Mutating a helical minibinder against a bacterial microcompartment protein

The target, a bacterial microcompartment domain-containing protein from Poribacteria bacterium: MPIRVEIINAPTEGTIRRLCRRMRFSDQREREEILSRRWGAVALIQGQVAEIFAAADRAEKAADVVIHEIVGACPQHVVVMAIFGDTAAVQAAVQAALEEGR

The starting design, an 81-residue minibinder: SLSPRARRRLRKRLIKALRKKIRRLIRRLAKVEKEIRRRRAAAGGGPSEEEERKIERLERQEAKIARQLGRLFRRLMRLRA

The site centres on a target helix running from Thr87 to Glu99, with a strand carrying Val5, Ile7 and Asn9 alongside. The binder's first helix lays Ile22, Ile26 and Leu29 along the target helix, flanked by hydrogen bonds from Arg19 and Glu33. Its second helix contributes Leu69, Phe73 and Arg80.

All structures and outcomes here are computed predictions, and no binding has been measured. Each variant is built on and compared with the template, meaning the best design so far. Mutations are always in the binder.

1. Q: What does Ala66→Leu do? A: Predicted affinity rises, and this variant becomes the template. Ala66, on the second helix, only grazes the target's Asn9, whereas leucine rests against both Asn9 and Thr87. The longer side chain probably fills spare room between the target's strand and the start of its helix.

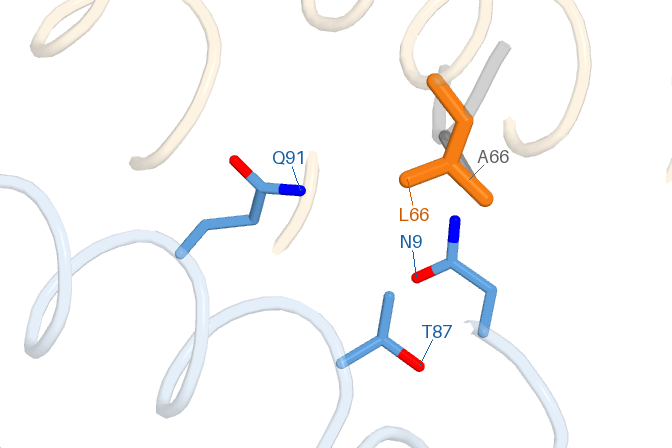
Ala66→Leu near target Asn9, Thr87 and Gln91, with the old side chain in gray, the new one in orange and target residues in blue. The close-ups each come from a single predicted structure, whose polar contacts are dashed; the text counts only contacts that most of the models share.

2. Q: How does Leu2→Pro fare? A: It is predicted to be tolerated, with no real gain, so the template stays. Position 2 lies in a loop at the binder's N-terminus, where neither residue keeps up any contact with the target.

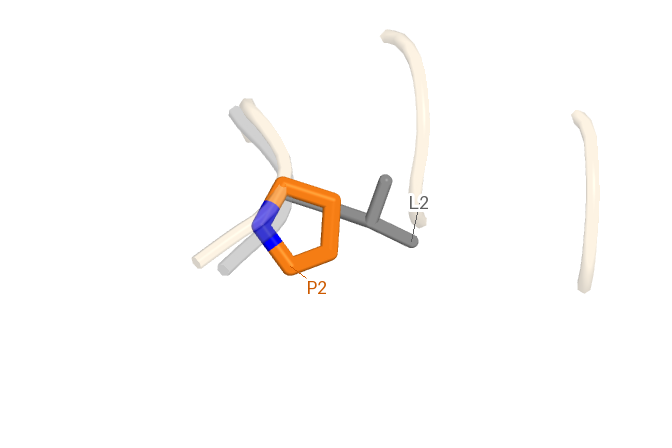
Leu2→Pro, with no target residue near enough to draw.

3. Q: What about Arg40→Glu/Arg80→Lys? A: The pair underperforms in silico and is dropped. Position 40, on the first helix, makes no lasting contact before or after. Arg80 lies against the target's Leu98 and hydrogen-bonds to its backbone, and lysine exchanges both interactions for a salt bridge to Glu100. That may be a poor trade, though the two mutations are not tested separately.

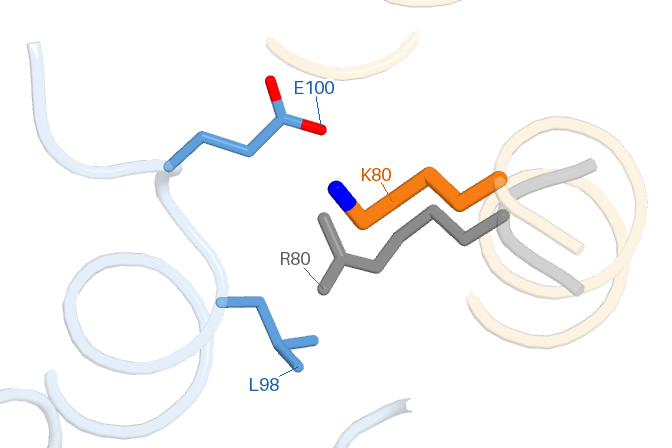
Arg80→Lys beside target Leu98 and Glu100.

4. Q: What follows from Ile26→Lys/Leu69→Ser? A: Predicted affinity falls sharply. In the template, Ile26 covers the target's Gln91 and Ala92, while Leu69 meets Gln91 from the other helix. The variant cannot be placed reliably, so its contacts are unknown. Putting a charge and a small polar group here plausibly strips away the nonpolar cover around Gln91.

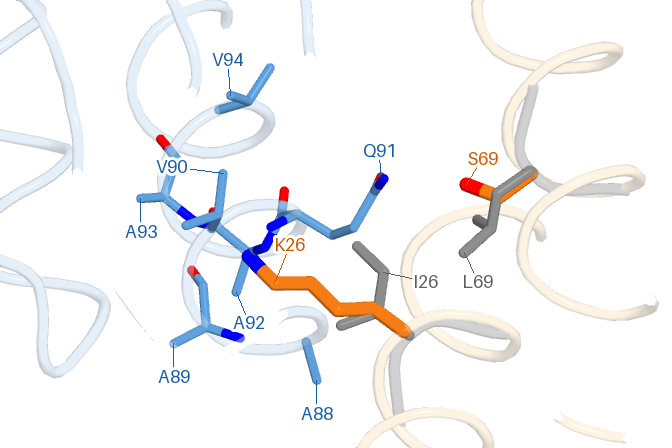
Ile26→Lys/Leu69→Ser overlaid on the template's pose, along target residues Ala88 to Val94.

5. Q: How does Ile22→Leu/Glu33→Gln compare? A: It is a far poorer predicted binder, with no dependable bound arrangement. The template's Ile22 leans on target Gln95, and Glu33 hydrogen-bonds to the Thr87 side chain and the backbone of Thr87 and Ala88. A carboxylate suits the exposed NH groups at the start of a helix, which may outweigh repulsion from the target's nearby Asp86. Neutral glutamine could weaken that cap, but the altered branching at 22 may also matter.

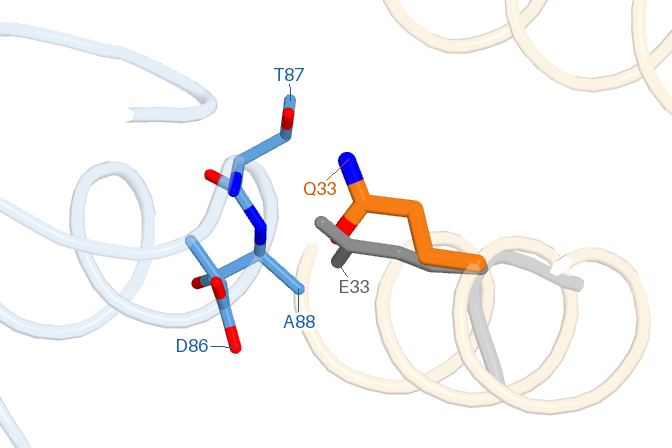
Glu33→Gln overlaid on the template's pose, near target Asp86, Thr87 and Ala88.

6. Q: What is the effect of Arg19→Gln/Leu29→Val? A: It is predicted to be damaging. Arg19's hydrogen bond to the backbone of target Gln95 gives way to one between Gln19's own backbone and Gln95. Leu29 touches the target's Thr87 and Ala88, but the shorter valine reaches only Ala88. Other contacts shift in both directions, so the thinner packing at 29 is just one possible cause.

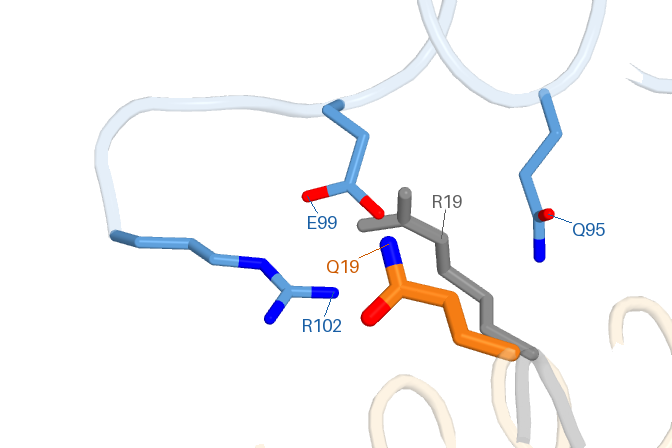
Arg19→Gln with target Gln95, Glu99 and Arg102.

7. Q: And Glu33→Leu/Leu69→Phe? A: This variant badly underperforms in silico, and its position on the target is uncertain. Leucine cannot supply Glu33's hydrogen bonds to target Thr87 and Ala88, and phenylalanine may be too bulky where Leu69 meets Gln91. Either or both could be responsible.

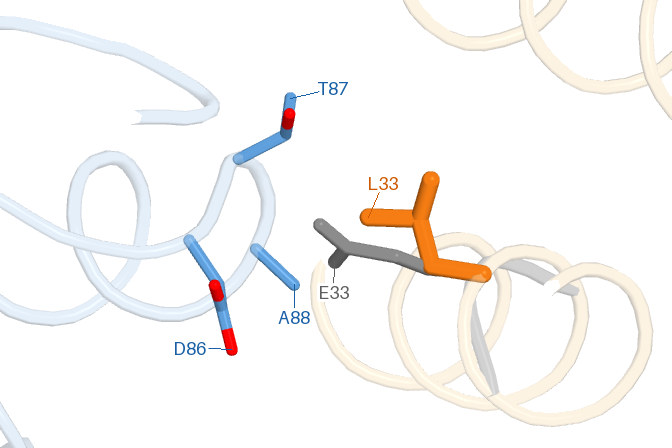
Glu33→Leu superimposed on the template's pose, beside target Asp86, Thr87 and Ala88.

8. Q: What happens with Arg19→Val/Ala30→Gly? A: Predicted affinity falls. Valine loses arginine's hydrogen bond to the target's Gln95 backbone and merely brushes that residue. Position 30 is only in glancing contact with target Ala88 either way. Both new residues also favor helices less than those they replace, so the first helix may suffer too.

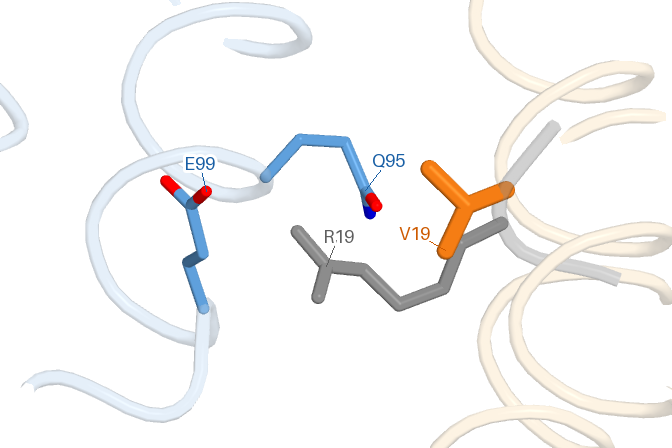
Arg19→Val near target Gln95 and Glu99.

9. Q: How does Ile26→Tyr/Phe73→Met do? A: It is predicted to be severely damaging, and no trustworthy complex emerges. The template's Phe73 sits on a hydrophobic patch formed by target Val5, Val94 and Leu98, which flexible methionine may cover less well. Tyrosine may meanwhile crowd the space Ile26 occupies over Gln91 and Ala92.

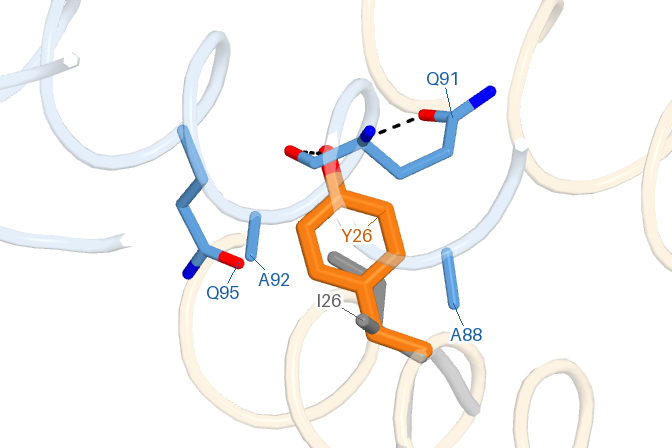
Ile26→Tyr with target Ala88, Gln91, Ala92 and Gln95.

10. Q: What does Arg80→Gln do by itself? A: Predicted affinity falls steeply, so the template is unchanged. Glutamine keeps the hydrogen bond to the backbone of target Leu98 but no longer lies against that residue. The binder's Arg19 gains hydrogen bonds to Gln95 and Leu98. The lost packing may contribute, but the contacts do not readily explain so large a drop.

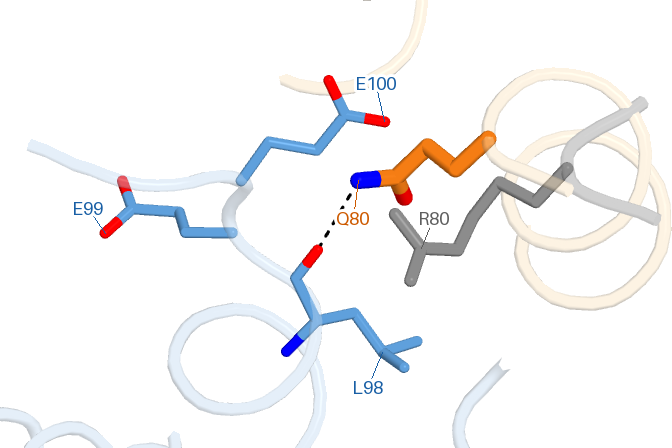
Arg80→Gln beside target Leu98, Glu99 and Glu100.

11. Q: Where does Leu29→Trp lead? A: To a much poorer predicted binder, with no well-defined placement. Leucine fits against the target's Thr87 and Ala88, close to the cap made by Glu33. A large indole ring probably cannot be housed there without pushing the helices apart.

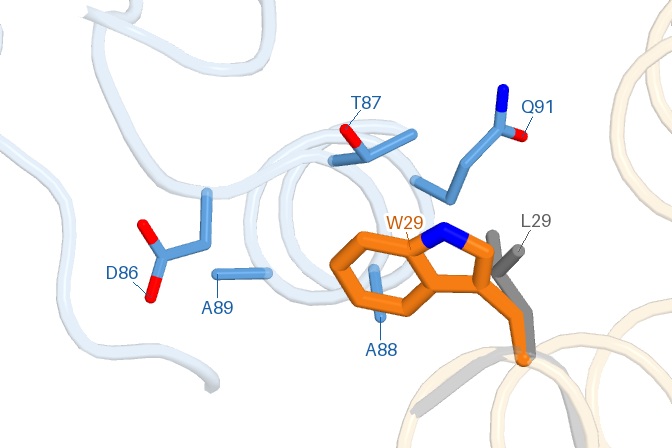
Leu29→Trp overlaid on the template's pose, near target Asp86 to Ala89 and Gln91.

12. Q: What about Ile26→Leu? A: It underperforms by a wide margin in silico, leaving the binding mode unresolved. Leucine matches isoleucine in size and is similarly nonpolar, but it branches one carbon farther from the backbone. This suggests that the surface at target Gln91 and Ala92 selects for shape as well as hydrophobicity, consistent with the variants carrying lysine and tyrosine here.

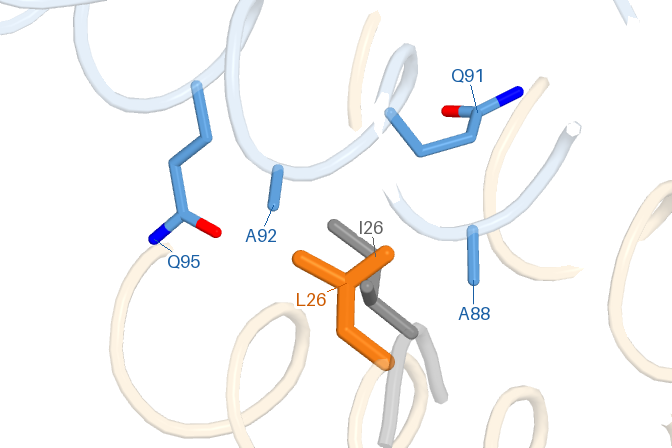
Ile26→Leu facing target Ala88, Gln91, Ala92 and Gln95.

13. Q: How does Ala30→Ser/Glu33→Trp turn out? A: It is predicted to be highly damaging, and its contacts cannot be read with confidence. Ala30 only skims target Ala88, whereas Glu33 caps the target helix at Thr87 and Ala88, a job tryptophan cannot do. Losing the cap would also account for variants 5 and 7, although each includes a second mutation.

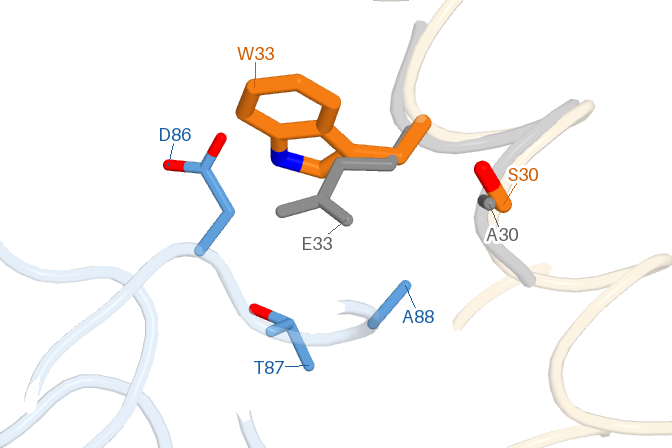
Ala30→Ser/Glu33→Trp superimposed on the template's pose, by target Asp86, Thr87 and Ala88.

14. Q: What comes of Arg19→Asn/Arg80→Gln? A: The pair outperforms the template in silico and is carried forward along with Leu66. Where Arg19 bonds to the backbone of target Gln95, Asn19 hydrogen-bonds to Gln95 through both its own backbone and its side chain. Gln80 again keeps the bond to the Leu98 backbone while giving up the packing. Elsewhere, the binder's Ile26 now reaches Gln95, and Phe73 gains Ile7 and Gln91 while leaving Val5. Only position 19 differs from variant 10, so asparagine makes the difference when Gln80 is present, perhaps because its short amide lets the helices settle closer. Whether Gln80 itself helps here is untested.

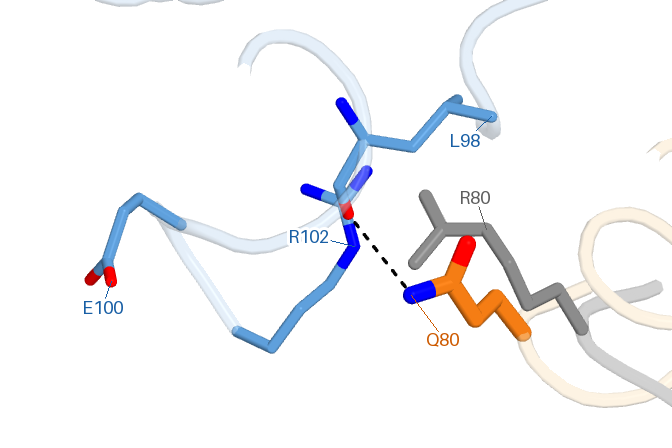
Arg80→Gln with target Leu98, Glu100 and Arg102.

15. Q: What does Lys21→Glu change? A: Predicted affinity is essentially level, and the template keeps its lysine. Although position 21 is on the first helix, neither side chain engages the target steadily, which probably explains why reversing the charge matters so little.

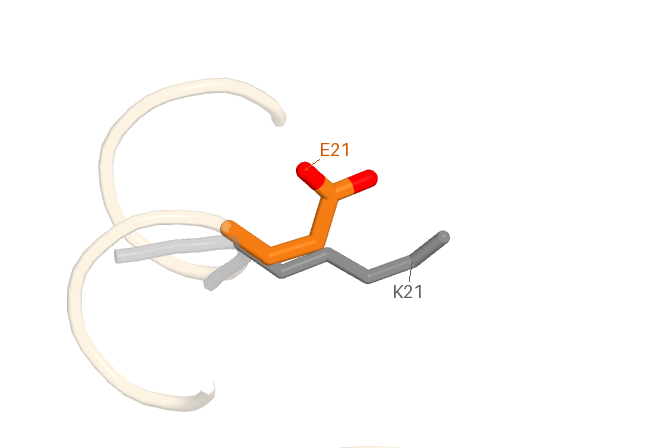
Lys21→Glu, with no target residue within drawing range.

16. Q: How does Asn19→Ile fare? A: It is a far poorer predicted binder and is discarded. Both hydrogen bonds to target Gln95 vanish, leaving only a light touch. The binder's Ile26 also loses Gln95, and its Met77 loses target Arg4. Together with the valine in variant 8, this suggests that a branched nonpolar residue cannot stand in for polar contacts at 19.

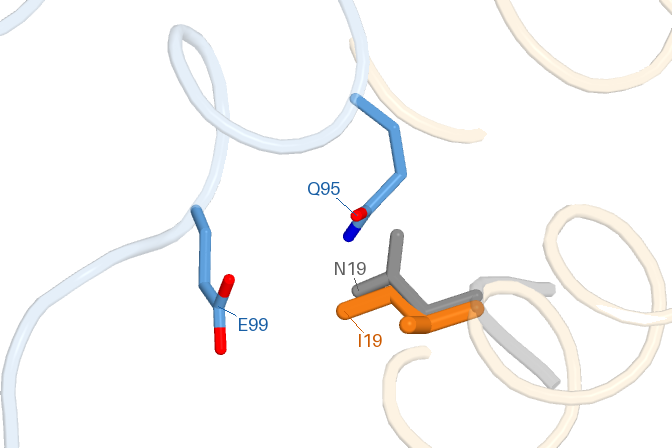
Asn19→Ile near target Gln95 and Glu99.

17. Q: What is the effect of Phe73→Tyr? A: It is predicted to be strongly damaging, so phenylalanine stays. Phe73 nestles among target Ile7, Gln91, Val94, Gln95 and Leu98. Tyrosine adds a hydrogen bond to the Gln91 backbone but no longer packs against Gln91 or Gln95. The binder's Asn19 also loses its backbone bond to Gln95, and Met77 leaves Leu98. Making room for the hydroxyl seems to cost more than the new bond returns.

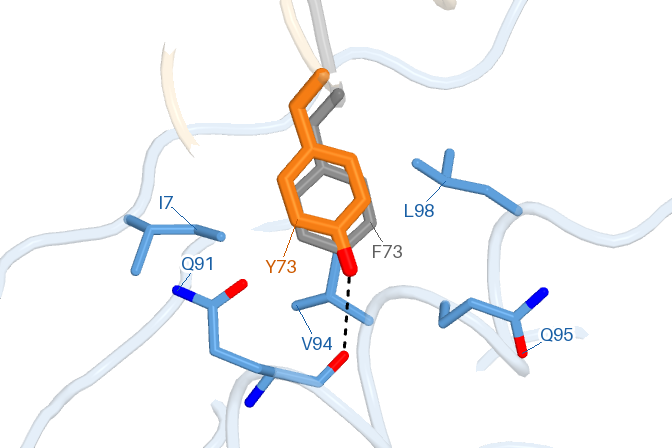
Phe73→Tyr among target Ile7, Gln91, Val94, Gln95 and Leu98.

The best design overall is variant 14, which carries Arg19→Asn/Ala66→Leu/Arg80→Gln. It is a far better predicted binder than the starting design, and its interface is modelled with confidence.

Its sequence: SLSPRARRRLRKRLIKALNKKIRRLIRRLAKVEKEIRRRRAAAGGGPSEEEERKIERLERQEAKILRQLGRLFRRLMRLQA

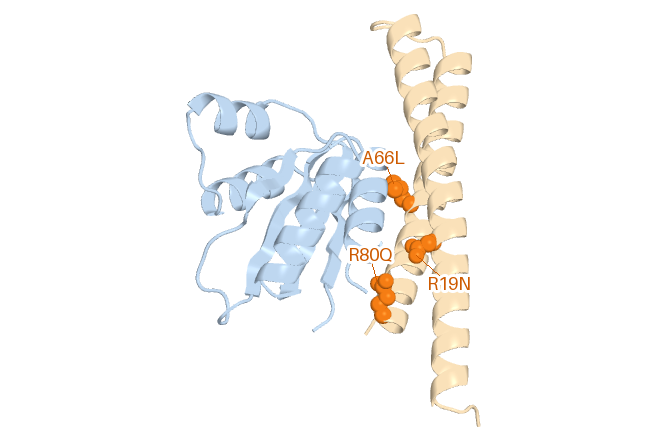
The final complex, with the target in pale blue, the binder in pale orange and the side chains that differ from the start as orange spheres.

For this target, the predictions favor a closely fitted nonpolar core. On the binder's first helix, that means Ile22 on target Gln95, the β-branched Ile26 over Gln91, Ala92 and Gln95, and a medium-sized Leu29 at Thr87 and Ala88. On the second, Leu66 spans Asn9 and Thr87, Leu69 meets Gln91, and Phe73 supplies a plain aromatic ring between the target's helix and strand. Leu76 and Met77 add cover over Leu98, though neither is varied here.

They also favor hydrogen bonds at both ends of the target helix. The binder's Glu33 caps its start, while Asn19 holds Gln95 and Gln80 reaches the Leu98 backbone, with glutamine favored only alongside Asn19. The changes to avoid are reshaping Ile26, placing a bulky ring at 29, adding a hydroxyl to Phe73, making position 19 nonpolar and, judging from double mutants, removing the carboxylate at 33. The substitutions at positions 2 and 21, away from the interface, make little predicted difference.